# Minibinder variants against a bacterial ACT domain-containing protein

The target was a bacterial ACT domain-containing protein.

Target sequence: MMIRQISVFVENKSGRLFSLTNTLAEKGIDLLALSLADTAKYGILRMIVSDPDSALKIIQDASFTASETPVLGVEVADEPGGLAKVLHMFKEHGISVEYLYSFVRTAGENAMIIFRVEDVEKAGGLLSEAGFKLITEEMI

Starting binder: GRIVRFEVKPEEDDDELDEMVEALVEFFLESYGKYVRQIKKVLKRVTKYKETKKKEGNVTVYYKKKGNKVNIIIDIFVDENDEDSNN

Predicted structure:
């Protein structure tokens, strides 16, 4: 039901993101989705990767502060209002979305959206009952 | 339980330290939310008063000066149940 996100605390200094992403690429880890939330001097890089266990070890061995966060993945119709339908369900059930971001899309395919919510199991259950397609780790 | 260690190396500048604390609190909220209150309290105290070590409950923070930078180490003692929930 949930997807494993890697969250990395990064300095907003020249070369830090390159060093991190280059290290992952050299070790054969695919970046399937990413989002950077930053301040002037620091940021949190959030990633969905092909091999979370290996990625976490590689990142930590490179002396980055990183952890794993459970998140919810939802397939959303590629049409106006698709995302709004999911957000409406969350609003109706009092589920607060802390943040969201998308996977890299292939043209013509439905969007795959990552949601960070406090109770991934509850949110996932509600969406599944409403007929939304949840993304599993096997699918990515 | 087990101790989980995090390390950051900011410049010793009050504005940078304040910004780092806010960003770290957001970072820890995602996976270590049970300890975020303790983390925030200790980090704010250690960075404000430049104390070499401070402990609050399960959280210990070290502040080690190195020139114009500082090595800040955050140790979280995670009990048996929390260790299993990380998966």
């Amino acid at each position: 039901m949930m997807i494993r996100q890697i969250s990395v605390f990064v300095e907003n200094k020249s070369g830090r993101l390159f060093s991190l992403t280059n290290t992952l690429a050299e070790k054969g880890i695919d970046l399937l989705a990413l989002s950077l939330a930053d301040t002037a001097k620091y940021g949190i890089l959030r990633m969905i990767v092909s091999d979370p266990d290996s990625a976490l070890k590689i990142i930590q061995d490179a002396s980055f502060t990183a952890s794993e966060t459970p998140v919810l993945g939802v397939e959303v119709a590629d049409e106006p209002g698709g995302l709004a339908k999911v957000l409406h369900m969350f609003k109706e059930h009092g589920i607060s979305v802390e943040y969201l971001y998308s996977f890299v899309r292939t043209a013509g395919e439905n969007a795959m959206i990552i949601f960070r919510v406090e109770d991934v199991e509850k949110a996932g259950g509600l969406l599944s009952e409403a007929g939304f397609k949840l993304i599993t780790e096997e699918m990515i | 339980g087990r101790i989980v260690r995090f390390e950051v190396k900011p410049e010793e500048d009050d504005d940078e330290l304040d910004e780092m604390v806010e960003a770290l609190v957001e970072f820890f909220l995602e996976s270590y939310g049970k300890y975020v209150r303790q983390i925030k309290k200790v980090l704010k105290r250690v960075t404000k008063y430049k104390e070499t070590k401070k402990k609050e409950g399960n959280v210990t923070v070290y502040y080690k000066k190195k020139g114009n930078k500082v090595n800040i180490i955050i140790d979280i003692f995670v009990d048996e149940n929390d260790e299993d929930s990380n998966n």

All structures and binding changes described here were computed, not measured.

## The binder's first strand and the loop after it

Round 1 changed binder glutamate 16 to aspartate. This loop glutamate had rested against target Lys41 and Tyr42, hydrogen bonding to the latter. Predicted binding stayed level, and the starting design remained the running best. The shorter Asp16 only grazed Lys41, and binder Asp13 lost its salt bridge to that lysine, suggesting that these loop contacts counted for little.

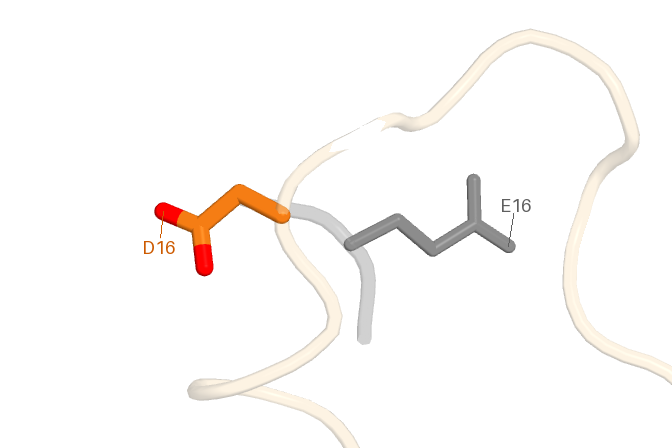
Glutamate 16 to aspartate, with the old binder laid onto the new pose, the old side chain gray and the new orange; target residues, blue in close-ups, are too distant to appear here. Only one of the repeated predictions is pictured each time, with dashes for its possible hydrogen bonds; the text goes by what most predictions agree on, which may be fewer bonds.

Round 2 combined glutamate 16 to tyrosine, beside target Lys41 and Tyr42, with leucine 24 to tyrosine, where the binder's first helix touched target Phe9. Applied to the running best, the pair was predicted to disfavor binding and was dropped. The variant could not be placed reliably, so contacts could not show which swap was responsible.

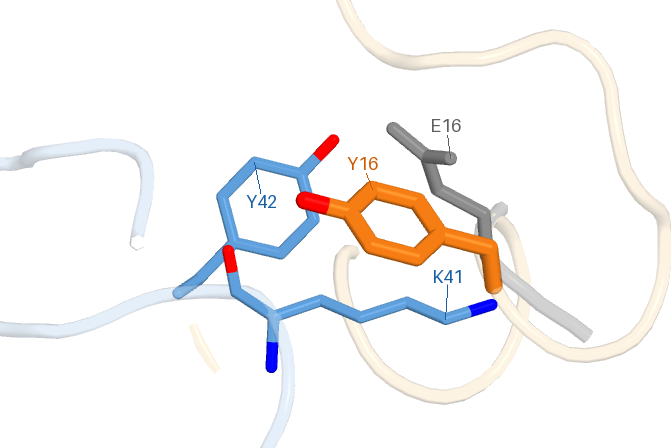
Glutamate 16 to tyrosine, laid onto the earlier design's pose beside target Lys41 and Tyr42.

Round 3 changed phenylalanine 6 to isoleucine, where the binder's first strand lay against target Thr65. The variant's estimated affinity was close to that of the running best, and Phe6 stayed. Ile6 still touched Thr65, so an aromatic ring seemed unnecessary, although binder Glu30 and Ser31 lost some hydrogen bonds.

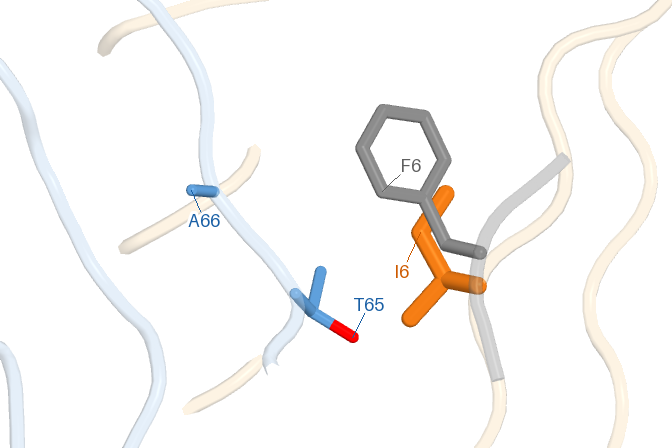
Phenylalanine 6 to isoleucine, with target Thr65 and Ala66.

## The binder's helix and its surroundings

Round 4 paired phenylalanine 27 to leucine with glutamate 30 to asparagine. Binder Phe27 had covered target Ser7, Val8, Phe9, Ile44, Thr65, Ala66 and Ser67. Binder Glu30 had made hydrogen bonds to target Ser7, Thr69 and Tyr99, a salt bridge to Arg46 and a backbone hydrogen bond with Arg116. Modelled binding dropped sharply, and neither swap was kept. No dependable pose emerged; shortening both side chains may have undermined packing and polar bonding together.

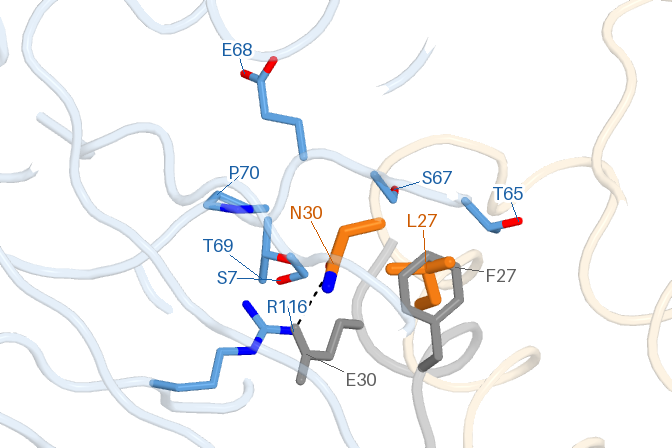
Phenylalanine 27 to leucine and glutamate 30 to asparagine, near target Ser7, Thr65, Ser67, Thr69 and Arg116.

Round 5 changed only glutamate 30 to leucine, replacing the partner of target Ser7, Arg46, Thr69 and Tyr99. The swap strongly disfavored predicted binding and was discarded. The binder's placement was uncertain, but a hydrocarbon side chain would probably leave those hydroxyls and the arginine's charge unsatisfied.

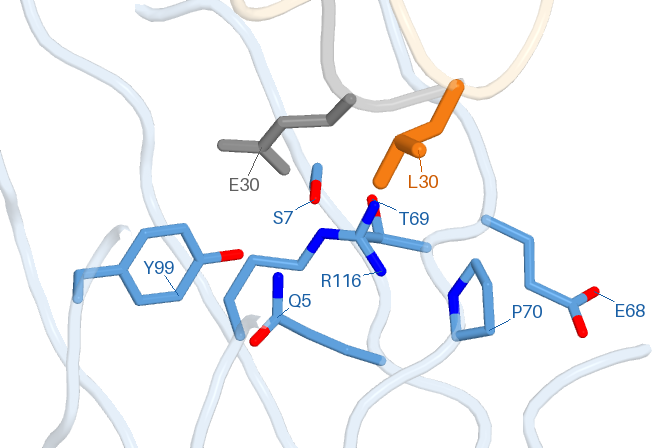
Glutamate 30 to leucine, among target Gln5, Ser7, Thr69, Tyr99 and Arg116.

Round 6 brought glutamate 16 to tryptophan together with lysine 69 to aspartate. Binder Glu16 had touched target Lys41 and Tyr42, while binder Lys69 sat near the like charge of target Lys13. Estimated affinity remained near that of the running best, which was retained. Trp16 lay against the same neighbors, Asp69 made no lasting contact, and binder Asp13 lost its salt bridge. Both positions appeared permissive, though opposing effects could have cancelled.

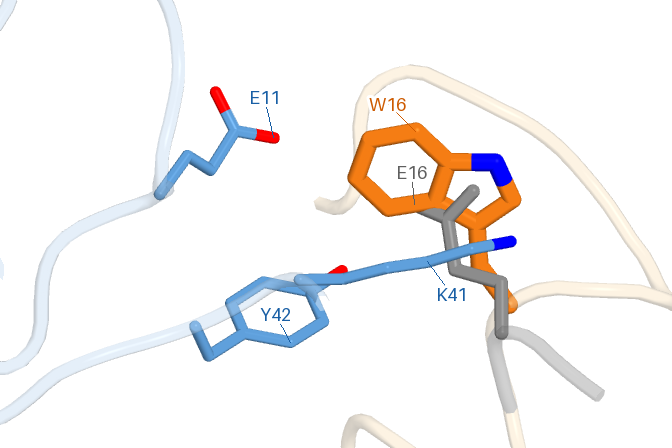
Glutamate 16 to tryptophan, with target Glu11, Lys41 and Tyr42.

Round 7 changed glutamate 26 to serine and glutamate 30 to aspartate. Both glutamates had formed salt bridges with target Arg46, and Glu26 also leaned on target Ile44. Computed binding held level, and the pair was not adopted. Ser26 hardly reached the target, but Asp30 kept the salt bridge and the hydrogen bonds to target Ser7 and Tyr99, despite lying near target Glu98. Binder Leu29 gained a backbone hydrogen bond with target Arg116. A shorter carboxylate apparently sufficed at position 30.

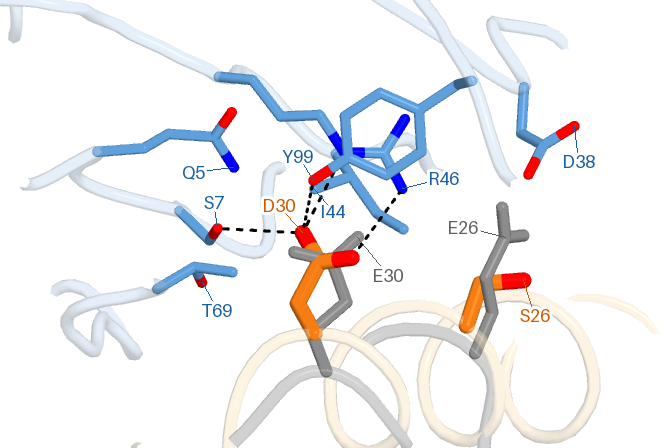
Glutamate 30 to aspartate and glutamate 26 to serine, near target Ser7, Ile44, Arg46, Thr69 and Tyr99.

Round 8 combined glutamate 26 to tyrosine, beside target Ile44 and Arg46, with phenylalanine 27 to tyrosine, over the patch around target Phe9. Together they were predicted to disfavor binding and were set aside. With no trustworthy pose, the cause stayed open: a buried hydroxyl at 27 or extra bulk at 26 could have been costly.

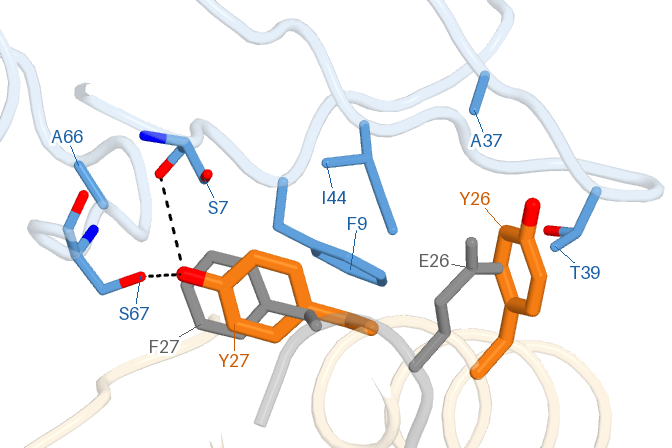
Phenylalanine 27 to tyrosine and glutamate 26 to tyrosine, near target Ser7, Phe9, Thr39, Ile44 and Ser67.

Round 9 changed alanine 23 to valine, at a helix position that had touched only target Phe9. The variant's affinity was estimated to be higher, and it became the running best. Val23 kept that contact and also reached target Tyr42, Gly43 and Ile44, probably because its added methyl groups filled space that alanine had left empty. The salt bridge to target Lys41 passed from binder Asp13 to Glu16.

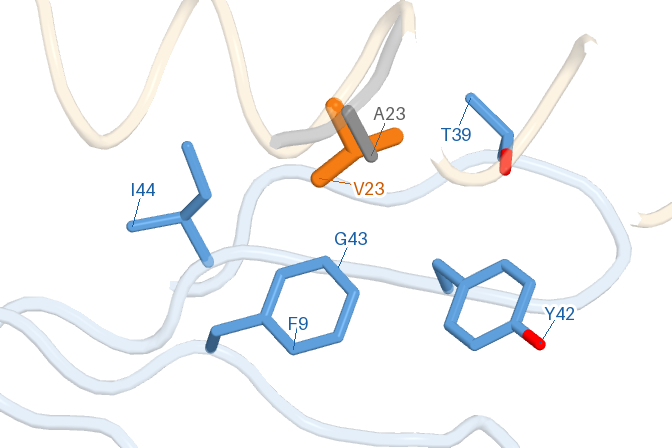
Alanine 23 to valine, with target Phe9, Thr39, Tyr42, Gly43 and Ile44.

## The two ends of the helix

Round 10 paired glutamate 16 to aspartate with serine 31 to threonine. Binder Glu16 had bonded to target Lys41 and Tyr42, and Ser31 to target Ser67, Thr69 and the backbone of Glu68. Predicted binding stayed about the same, so neither was carried forward. Asp16 merely brushed Lys41, while Thr31 reproduced serine's hydrogen bonds, presumably because it retained a hydroxyl.

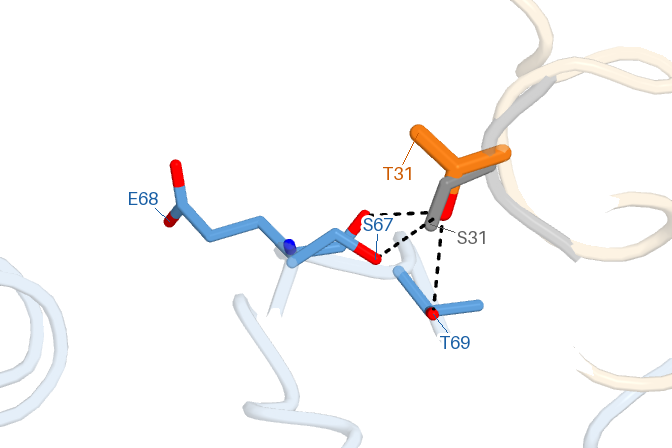
Serine 31 to threonine, with target Ser67, Glu68 and Thr69.

Round 11 changed glutamate 7 to glutamine and glutamate 19 to phenylalanine. Binder Glu7 had a backbone hydrogen bond with target Thr65, and Glu19 hydrogen bonded to target Thr39 and the backbone of Ala40 and Lys41. The swaps disfavored modelled binding and were dropped. Gln7 preserved its backbone bond, whereas Phe19 rested on Ala40 and Lys41 without hydrogen bonding. The lost polar grip on this target loop was the likelier cause, though neither swap was tested alone.

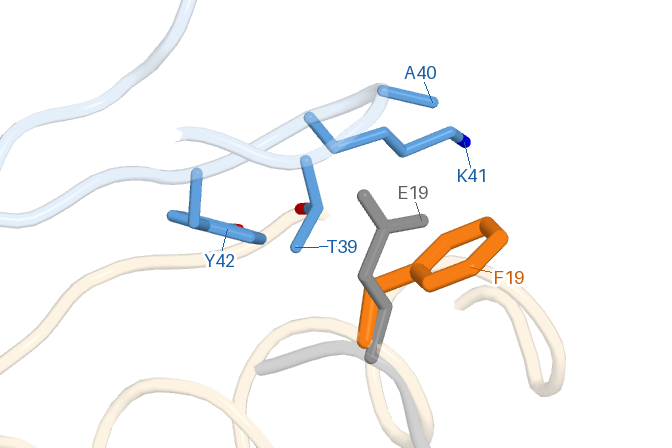
Glutamate 19 to phenylalanine, with target Thr39, Ala40, Lys41 and Tyr42.

## The helix face on the target's strands

Round 12 combined glutamate 26 to tyrosine with phenylalanine 27 to asparagine. Both old residues had touched target Ile44, with Phe27 also spanning the strands around target Phe9 and Ala66. Estimated affinity was far below that of the running best, and the variant was discarded. It had no reliable pose. Round 8, on a slightly different background, had shared Tyr26 and lost less, hinting that a small amide replaced the ring especially poorly.

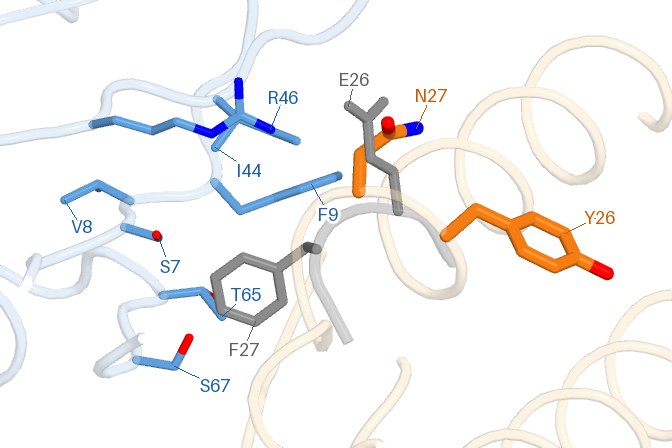
Phenylalanine 27 to asparagine and glutamate 26 to tyrosine, near target Ser7, Phe9, Ile44, Arg46 and Thr65.

Round 13 changed phenylalanine 27 to histidine, over target Phe9 and Ile44, and glutamate 30 to valine, at the polar cluster around target Arg46. Computed binding fell steeply, and neither swap survived. The complex was too uncertain to read, but a more polar ring and a missing carboxylate could each have contributed.

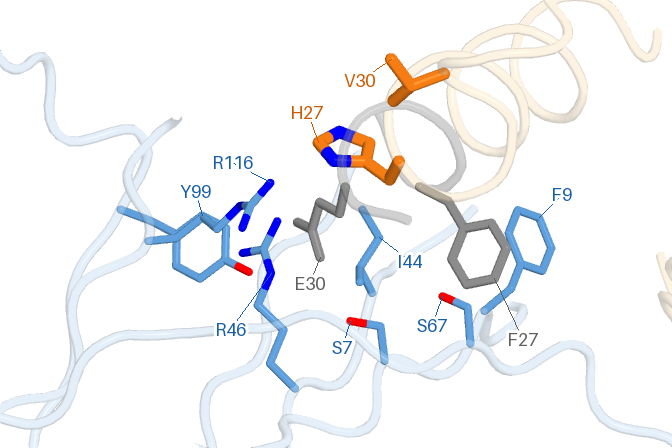
Phenylalanine 27 to histidine and glutamate 30 to valine, near target Ser7, Phe9, Ile44, Arg46 and Tyr99.

Round 14 changed leucine 24 to valine, where the binder had contacted only target Phe9. The swap was predicted to disfavor binding heavily, so Leu24 stayed. No convincing pose was obtained, and the modest original contact did not explain so large a loss. Valine is shorter and less suited to helices, so it may have missed Phe9 or disturbed the binder's own packing.

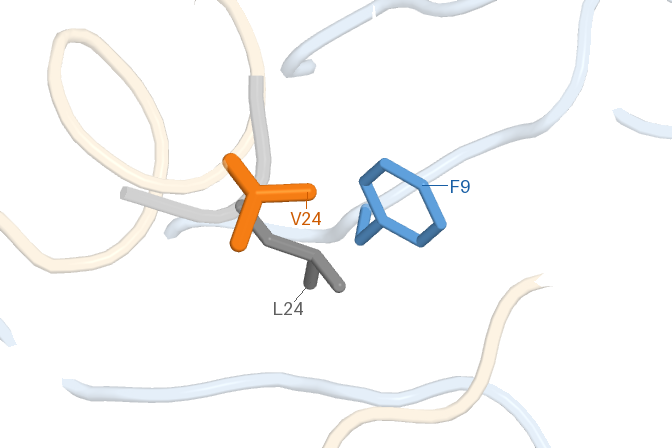
Leucine 24 to valine, with target Phe9.

Round 15 changed glutamate 30 to glutamine, neutralizing the partner of target Ser7, Arg46, Thr69 and Tyr99. The variant's estimated affinity was lower than that of the running best, and it was not kept. Gln30 still touched Thr69 and hydrogen bonded to Tyr99, but the salt bridge and other hydrogen bonds vanished. Since glutamine nearly matches glutamate in shape, and aspartate had been tolerated, charge probably mattered more than length.

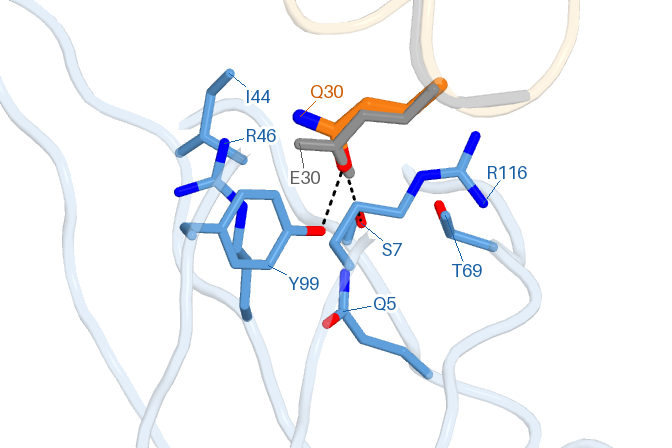
Glutamate 30 to glutamine, among target Ser7, Arg46, Thr69, Tyr99 and Arg116.

## The end of the first strand and the neighboring helix

Round 16 paired proline 10 to valine with lysine 54 to isoleucine. Binder Pro10 had only skimmed target Tyr42, and Lys54, in the second strand, had no persistent target contact. Predicted binding rose greatly, and both swaps joined Val23 in the running best. Val10 nestled against target Phe9, Glu11 and Tyr42, while Ile54 remained without a steady partner. The binder's own Glu11 gained backbone hydrogen bonds with target Glu11 and Lys13, binder Val8 reached target Thr65, and binder Glu16 let go of target Lys41. Proline constrains the backbone and lacks an amide hydrogen, so replacing it may have let the strand pair further along the target, although a contribution from Ile54 could not be excluded.

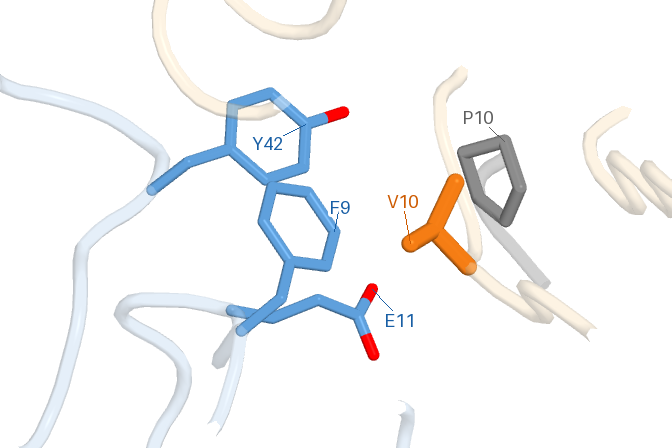
Proline 10 to valine, with the old binder laid onto the new pose beside target Phe9, Glu11 and Tyr42.

Round 17 changed glutamate 12 to aspartate and phenylalanine 27 to leucine. Binder Glu12 had a salt bridge to target Lys41 and a hydrogen bond to Tyr42, and Phe27 still covered its broad patch. Applied to the running best, the pair disfavored computed binding and was dropped. Asp12 lost steady contact, and Leu27 reached only target Ser7 and Ile44. Either shortening could have explained the decline.

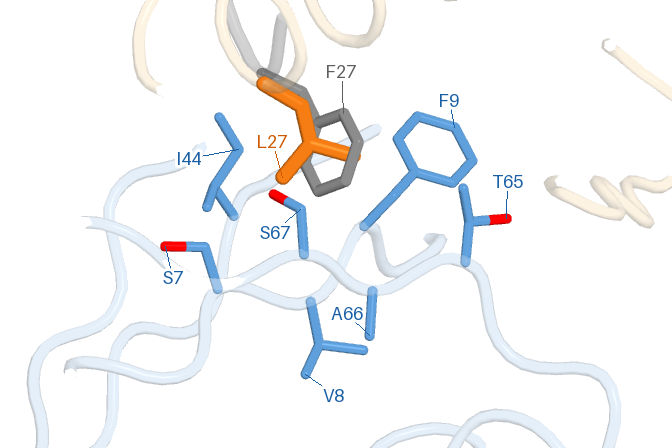
Phenylalanine 27 to leucine, near target Ser7, Phe9, Ile44, Thr65 and Ser67.

Round 18 combined valine 23 to threonine, amid target Phe9, Tyr42, Gly43 and Ile44, with glutamate 30 to aspartate, at target Arg46 and the nearby hydroxyls. Affinity was estimated to be close to that of the running best, which stood unchanged. Thr23 kept valine's contacts, and Asp30 held the salt bridge and the bonds to target Ser7 and Tyr99. Preserving shape at 23 and charge at 30 seemed enough.

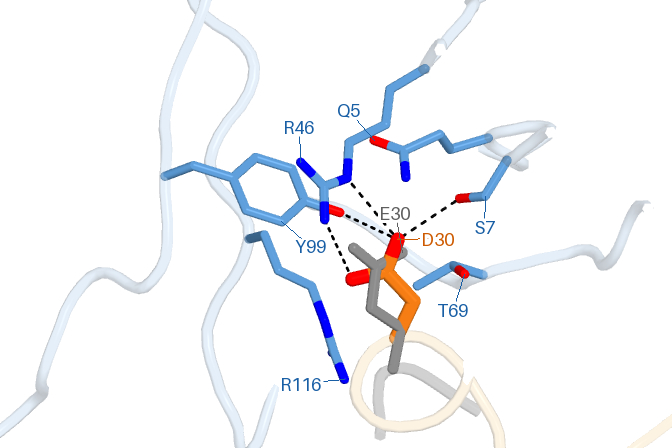
Glutamate 30 to aspartate, among target Ser7, Arg46, Thr69, Tyr99 and Arg116.

Round 19 changed phenylalanine 27 to valine, replacing the ring that spanned target Ser7 to Phe9, Ile44, and Thr65 to Ser67. Modelled binding dropped by a wide margin, and Phe27 was retained. Val27 touched only target Phe9 and Ile44, suggesting that hydrophobicity was insufficient without the breadth to cover the patch.

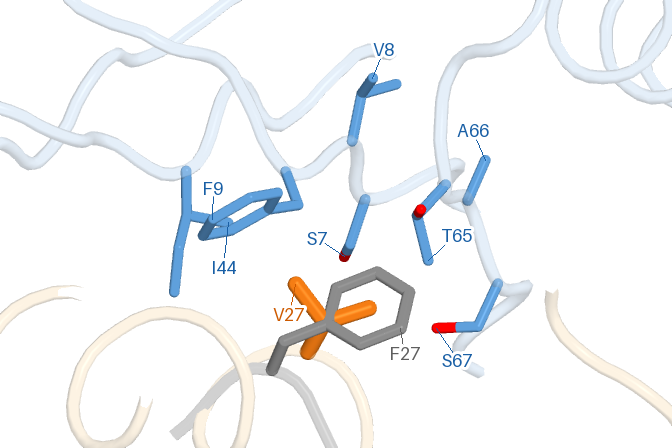
Phenylalanine 27 to valine, near target Ser7, Phe9, Ile44, Thr65 and Ser67.

## The whole interface

The best design overall came from round 16 and carried proline 10 to valine, alanine 23 to valine and lysine 54 to isoleucine. It was predicted to bind far better than the start, with a confidently modelled interface.

Final binder: GRIVRFEVKVEEDDDELDEMVEVLVEFFLESYGKYVRQIKKVLKRVTKYKETKIKEGNVTVYYKKKGNKVNIIIDIFVDENDEDSNN

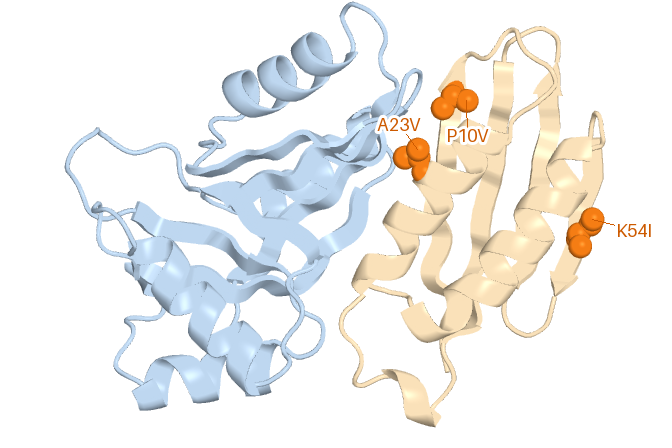
The final complex, with the target pale blue, the binder pale orange and side chains that differ from the start as orange spheres.

The predictions favored a helix laid across the target's strands, anchored by binder positions 27 and 30. Position 27 did best with phenylalanine, covering the surface around target Phe9, Ile44 and Thr65. Every variant replacing it fared worse, although only valine was tested alone. Position 30 called for a carboxylate, glutamate or aspartate, facing target Arg46, Ser7 and Tyr99. Around target Phe9, the predictions preferred leucine at binder position 24 and a small branched residue at 23, either valine or apparently threonine.

Beside the helix, they favored a strand making backbone hydrogen bonds with target Glu11 and Lys13, as seen when binder Val10 and Ile54 arrived together. Glutamate at 19 appeared worth keeping for its bonds to the target loop from Thr39 to Lys41. Binder positions 6, 16, 26, 31 and 69 each accepted at least one substitution with little predicted change. The changes to avoid, on these predictions, were a neutral residue at 30, a smaller or more polar one at 27, valine at 24 and, less certainly, phenylalanine at 19 or proline at 10.